# Shaping a minibinder against Rpo5

The target is the DNA-directed RNA polymerase subunit Rpo5 from a Thermoplasmatota archaeon: MGKKDEINILEHGLVPEHKLVPKEEEKEILEELKIKRENLPKIRKSDPALRQLEKVHGEINVGRIIEVKRKSRTADSAKAYRLVVKRD

The starting design is a helical minibinder of 92 residues: SEMEVIKKIIEALDKAEELIEKDLPDYGPKIIEQMISLVYYVVYYALSGGSKEEAKEYFDENAYLLSEKTKEKISKYIEEIFDLVKLYIALQ

A model of the two together, with the target as the first chain:
Amino acid sequence: MGKKDEINILEHGLVPEHKLVPKEEEKEILEELKIKRENLPKIRKSDPALRQLEKVHGEINVGRIIEVKRKSRTADSAKAYRLVVKRD
Amino acid sequence: SEMEVIKKIIEALDKAEELIEKDLPDYGPKIIEQMISLVYYVVYYALSGGSKEEAKEYFDENAYLLSEKTKEKISKYIEEIFDLVKLYIALQ
């Protein structure tokens, strides 16, 4: 088993993928989770993951939702969500 | 070795996941995932140059469903995972 394969596993299997949730999908996601928007775990606008997404999407406003997907050992993937907030 | 470091990271993540699942027996997998993903974020944060204290703070502030006892146990795993990721980076 080569070192390249183990490095790829760490970079691709253990590092979550971040995506901007389209505005029109936000309500369905919150309803499916049965969580209020304000009760989602948070991610700051200054977060490195957010800054990378802004290179693609332009400014991502406070109040938007970020999807975080990881590889699950017991399932194909697992999805979690974050509310974009501002921190002073 | 790099392989031993990766194995220890995975073991620590698995232990944290088990603690979260045990702490939330009445919740479904979608809600449990909201908490598990907070631990995996420490890997991303360490790779992105964040501090160990920032990683612990991020988890503590967002893990609102977990008991304080469980959060304390997981915070120790977060410290371990952070250090292991830094060691992994140093071995590259």
């Amino acid at each position: 088993m080569g070192k390249k394969d183990e490095i790829n596993i760490l970079e691709h299997g253990l590092v979550p993928e971040h995506k901007l949730v389209p505005k029109e999908e936000e309500k369905e996601i919150l309803e499916e989770l049965k969580i209020k928007r304000e009760n989602l775990p948070k991610i700051r606008k200054s977060d490195p993951a957010l800054r990378q997404l802004e290179k693609v999407h332009g400014e991502i406003n406070v109040g938007r939702i970020i999807e975080v997907k990881r590889k699950s050992r017991t399932a194909d993937s697992a999805k979690a969500y974050r509310l974009v907030v501002k921190r002073d | 070795s790099e392989m031993e470091v990766i194995k220890k990271i995975i073991e620590a993540l698995d232990k944290a996941e088990e603690l979260i699942e045990k702490d939330l027996p009445d919740y479904g997998p979608k809600i449990i995932e909201q908490m598990i993903s907070l631990v995996y974020y420490v890997v991303y944060y360490a790779l992105s140059g964040g501090s160990k204290e920032e990683a612990k703070e991020y988890f503590d502030e967002n893990a609102y469903l977990l008991s304080e006892k469980t959060k304390e146990k997981i915070s120790k795993y977060i410290e371990e995972i952070f250090d292991l990721v830094k060691l992994y980076i140093a071995l590259q």

The site combines nonpolar target residues, including L14, I35, P41 and P48, with charged ones, including D47, R44, R70, R73 and R82. The binder's second helix makes most of the contacts, flanked by the first and third. All structures and outcomes here are computed, and none is confirmed by experiment. Each trial is compared with the reference, the best design so far, which is initially the starting design.

## Trial 1: E33W + E61Y

Binder E33, in helix 2, rests on target R70 and A78 and forms a salt bridge with R70. Binder E61, in helix 3, pairs with target R44. The E33W + E61Y variant is predicted to be far less able to bind the target.

W33 still lies against R70 and A78 and hydrogen-bonds to the backbone of target S77, while Y61 leans on target K42. Neither neutral aromatic replaces the lost charge pairing, which probably explains the drop, though their shares cannot be separated.

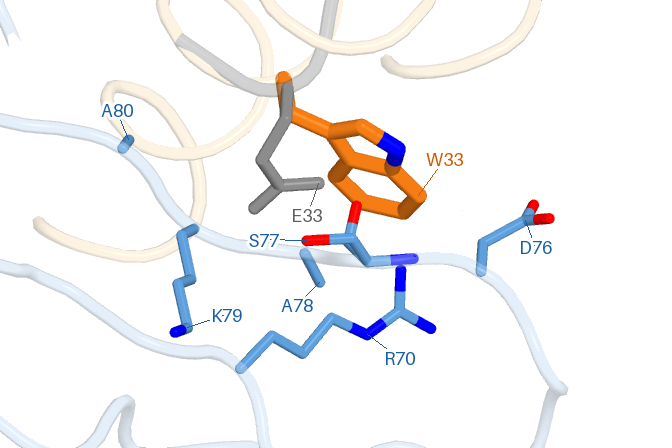
E33W beside target R70, S77 and A78, with the old side chain gray, the new one orange and target residues blue. Dashes in these pictures mark polar contacts in a single prediction; the text goes by what most predictions agree on, which may be fewer bonds.

## Trial 2: L13K

Binder L13, in helix 1, only grazes target L14. Upon L13K, the complex is expected to form less readily.

K13 now presses against L14, and binder I31 and Q34 reach target L33. The extra contacts do not explain the decline, but placing a charge beside a nonpolar side chain may be costly.

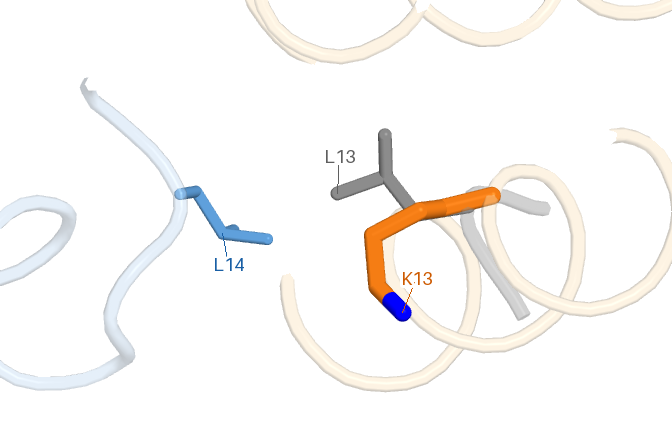
L13K beside target L14.

## Trial 3: I31A

Binder I31, in helix 2, sits against target I35. The model predicts impaired binding for I31A.

A31 keeps no steady contact with the target. Its methyl group is probably too short to preserve the hydrophobic packing of the two isoleucines.

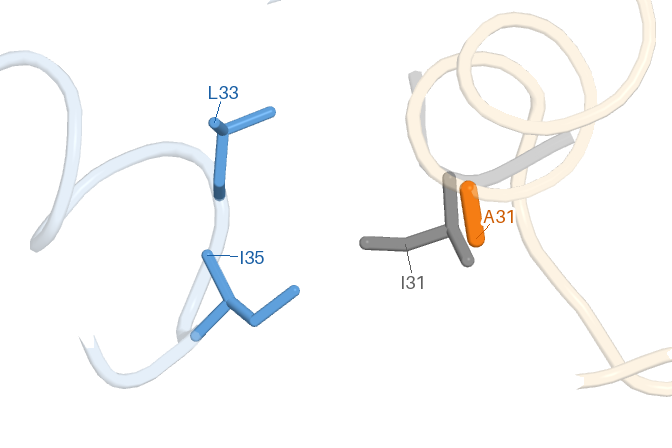
I31A beside target L33 and I35.

## Trial 4: Y41H

Binder Y41, in helix 2, lies against target H18 and D47 and hydrogen-bonds to D47. If the binder takes on Y41H, its predicted engagement with the target is enhanced.

H41 keeps the hydrogen bond with less packing, and binder Y45 gains its own bond to D47. The smaller polar ring may fit more comfortably around the aspartate. Y41H enters the reference.

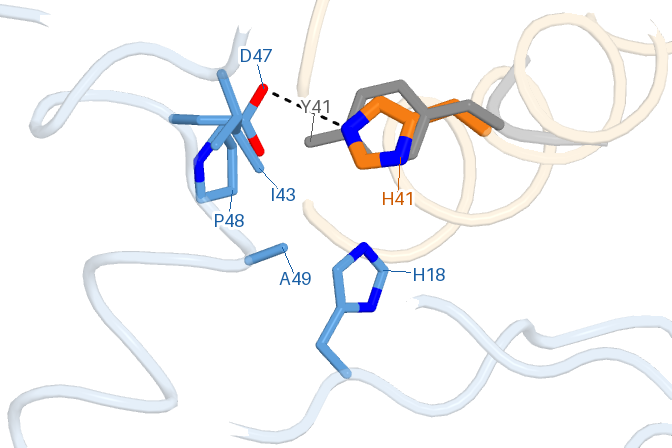
Y41H beside target H18, D47 and P48.

## Trial 5: E33L + N62R

Binder E33 touches target R70, A78 and K79 and retains its salt bridge to R70. Binder N62, in helix 3, meets target P41 and K42 and hydrogen-bonds to the K42 backbone. E33L + N62R is predicted to leave the binder much less able to bind.

L33 rests only on A78. R62 keeps the backbone bond but brings positive charge close to target R44. Hydrogen bonds from binder Q34 and Y40 also disappear, as does the packing of binder I31. Lost attraction and new repulsion may both contribute.

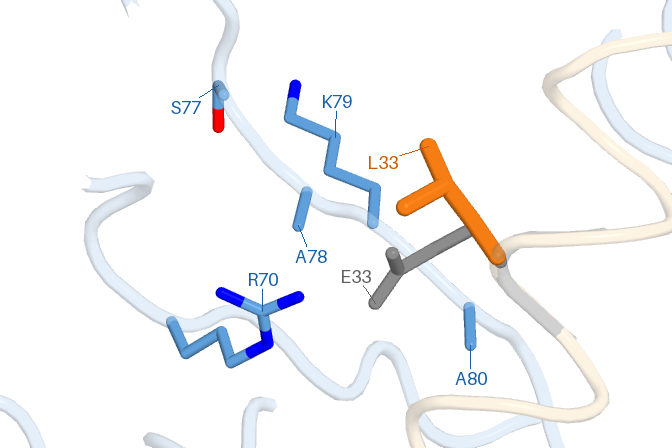
E33L beside target R70, A78 and K79.

## Trial 6: E33L

Here only binder E33, the partner of target R70, is replaced. With E33L, the modelled complex forms less readily.

Leucine merely brushes target R70 and A78 through A80. The salt bridge is gone, along with hydrogen bonds from binder Q34 to the target K79 backbone and from binder Y40 to R70. Position 33 appears to need its negative charge. The milder decline than in trial 5 suggests that N62R did additional harm there.

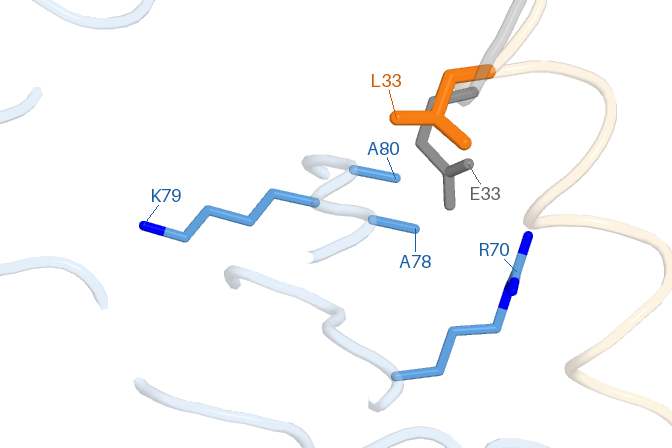
E33L beside target R70, A78, K79 and A80.

## Trial 7: S37Y

Binder S37, in helix 2, hydrogen-bonds to target R82. The prediction for S37Y is severely impaired binding.

Y37 spreads across target V68, K69, R70, A78 and A80, hydrogen-bonding to the backbones of R70 and A78. Meanwhile binder E33 loses its salt bridge to R70, and binder Y40 its hydrogen bond. The bulky ring seems to win contacts by displacing more valuable ones.

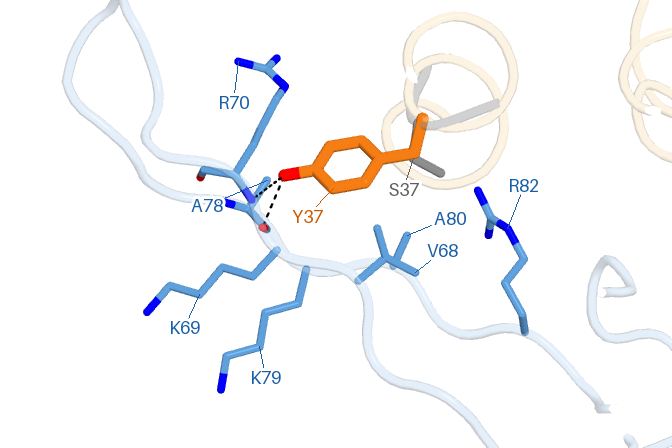
S37Y beside target V68, R70, A78, A80 and R82.

## Trial 8: Y64F

Binder Y64, in a loop, hydrogen-bonds to the backbone of target N39 and rests on target P41. If the binder takes on Y64F, its engagement is expected to be preserved.

F64 stays on P41 without the hydrogen bond, and binder N62 loses its packing against target K42. The hydroxyl appears dispensable. With no clear gain, the reference keeps tyrosine.

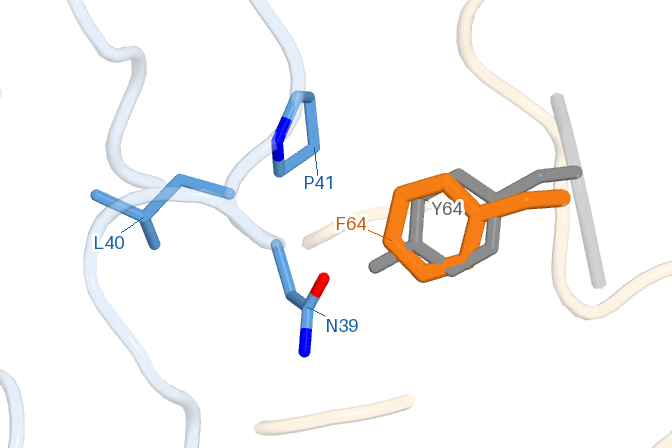
Y64F beside target N39 and P41.

## Trial 9: E2S + Y58D

Binder E2, at the start of helix 1, hardly reaches target N8. Binder Y58, in helix 3, hydrogen-bonds to target R82. The E2S + Y58D variant is predicted to be better able to bind.

S2 has no steady target contact, while D58 forms a salt bridge with R82 despite lying near negatively charged target D47. Binder L38 gains packing on target P41, and binder H41 on R82, although binder Q34, S37 and Y40 each lose a hydrogen bond. The new charge pair is a plausible cause, but neither change is tested alone. Both join Y41H in the reference.

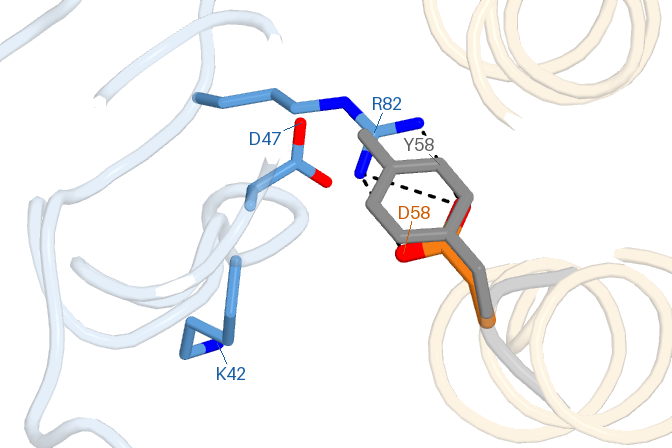
Y58D beside target K42, D47 and R82.

## Trial 10: E57R

Binder E57, in helix 3, has only marginal contact with target R44. Upon E57R, the complex is expected to form about as readily.

R57 settles on no target residue. This position is probably too peripheral for its charge to matter much, and the reference stands.

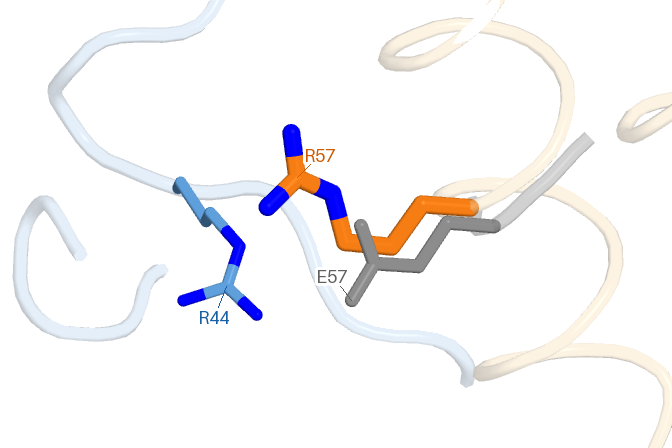
E57R beside target R44.

## Trial 11: S48A

Binder S48, in helix 2, sits against target P48. Computed binding for S48A is essentially unaltered.

Alanine makes the same contact, suggesting that a small side chain suffices without a hydroxyl. The change is not retained.

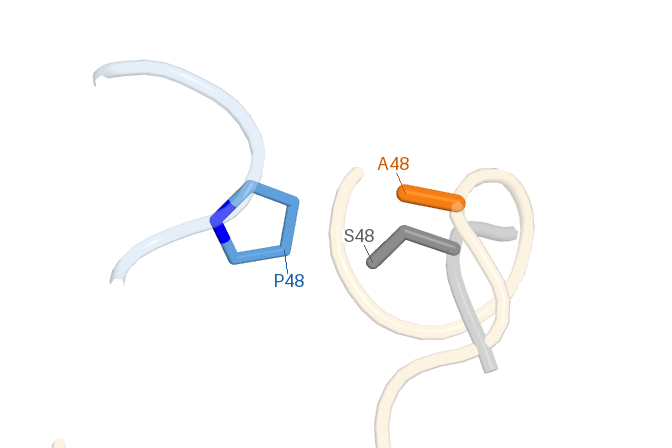
S48A beside target P48.

## Trial 12: Y45F

In the current reference, binder Y45 in helix 2 only skims target D47. If the binder takes on Y45F, its predicted engagement holds about steady.

F45 rests on target P48, and binder I6 picks up target I7, without evident benefit. The hydrogen bond Y45 made in trial 4 is apparently unnecessary in this design. The reference is unchanged.

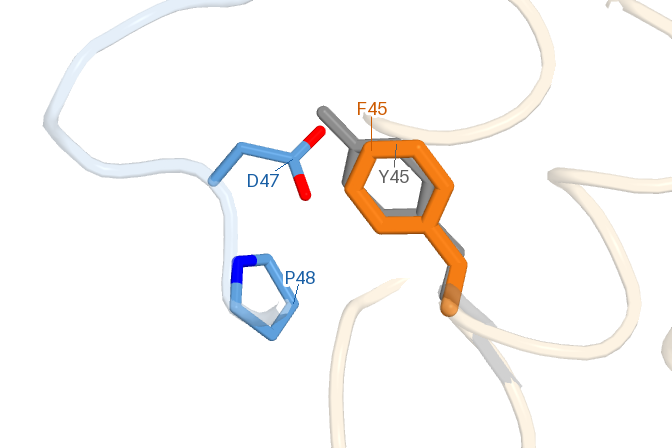
Y45F beside target D47 and P48.

## Trial 13: Y45F + E57R

Binder Y45 and E57, in slight contact with target D47 and R44 respectively, now change together. The variant is modelled as roughly as able to bind as the reference.

F45 again meets target P48, while R57 now approaches the like charge of R44. Binder Q34 regains its bond to the target K79 backbone, and binder L47 loses target I9. These shifts may be minor or may cancel, and neither change is kept.

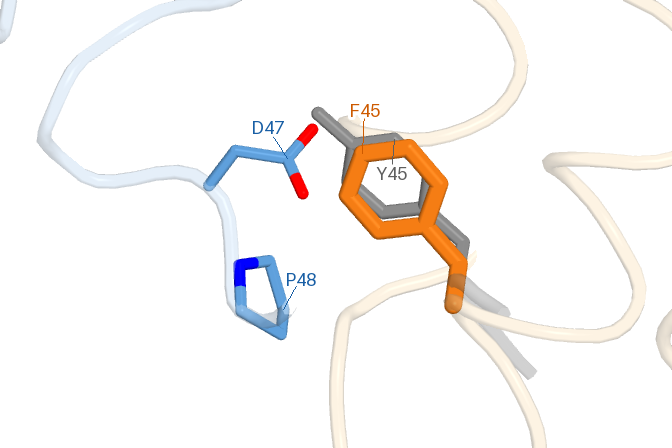
Y45F beside target D47 and P48.

## Trial 14: D14E

Binder D14, in helix 1, forms a salt bridge with target R73. With D14E, the complex is predicted to form about as readily.

The longer glutamate keeps the charge but scarcely touches R73. Either this bridge contributes little or a nearby negative charge is enough. Aspartate stays.

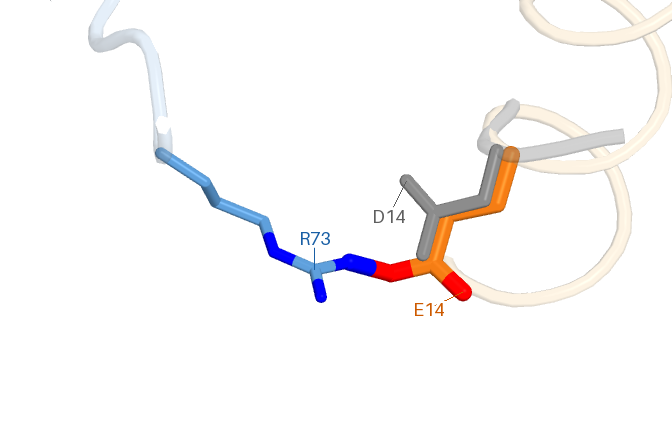
D14E beside target R73.

## Trial 15: L38Q

Binder L38, in helix 2, lies against target P41. The model predicts impaired binding for L38Q.

Q38 still touches P41 and adds a hydrogen bond to target R82, while binder Q34 gains target L33. The contacts alone do not account for the decline. Possibly the new bond fails to repay the cost of burying a polar amide beside proline.

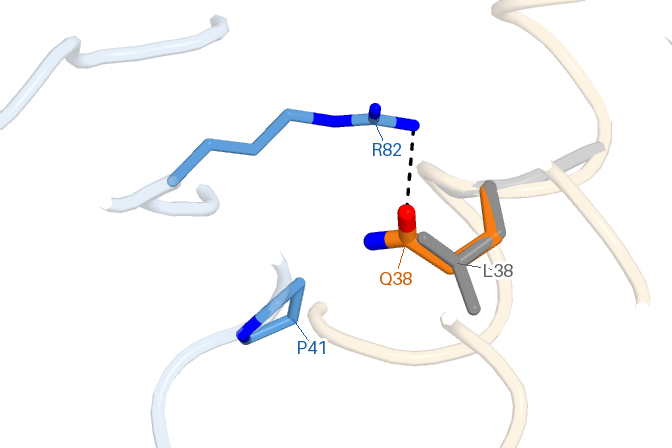
L38Q beside target P41 and R82.

## Trial 16: Y44F

Binder Y44, in helix 2, nestles against target V15, H18 and A49. If the binder takes on Y44F, its engagement is expected to be preserved.

F44 keeps the same partners, so the ring probably does the work without the hydroxyl. The change is not carried forward.

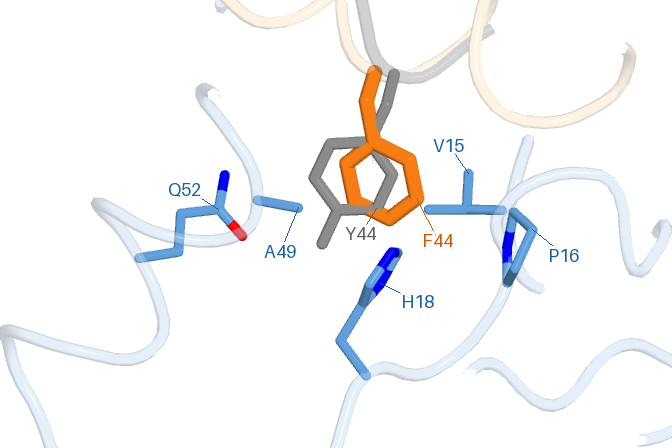
Y44F beside target V15, H18 and A49.

## What the target wants

The best design is the reference from trial 9, carrying E2S + Y41H + Y58D. It has a confidently modelled interface and is predicted to bind far better than the starting design.

Its sequence is: SSMEVIKKIIEALDKAEELIEKDLPDYGPKIIEQMISLVYHVVYYALSGGSKEEAKEDFDENAYLLSEKTKEKISKYIEEIFDLVKLYIALQ

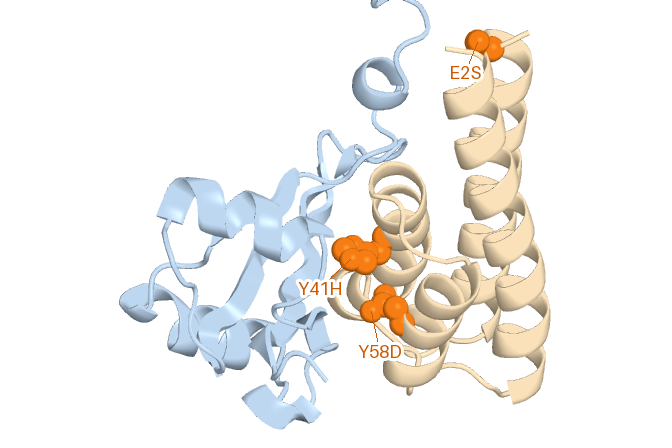
The final complex, with the target pale blue, the binder pale orange and side chains that differ from the start as orange spheres.

The predictions favor acidic binder residues facing the target's arginines. The clearest case is E33 opposite R70. Binder D58 opposite R82 and E61 opposite R44 fit the pattern, though neither is tested in isolation. Near target D47, histidine is favored over tyrosine at binder position 41.

They also favor sizeable nonpolar side chains at binder 31, against target I35, and binder 38, against target P41. Aromatic rings at binder 44, 45 and 64 fare alike with or without a hydroxyl, and positions 14, 48 and 57 tolerate the changes tried. Binder I6, I9, I10 and V43 cover target L14 in the model, but their importance is untested.

The predictions argue against removing the charge at binder 33, placing a bulky ring at 37, shrinking 31, or introducing lysine at 13 or glutamine at 38. Arginine at 62, near target R44, also looks unfavorable. Added contacts are a poor guide when they disturb a charge pair or put a polar group against a nonpolar patch.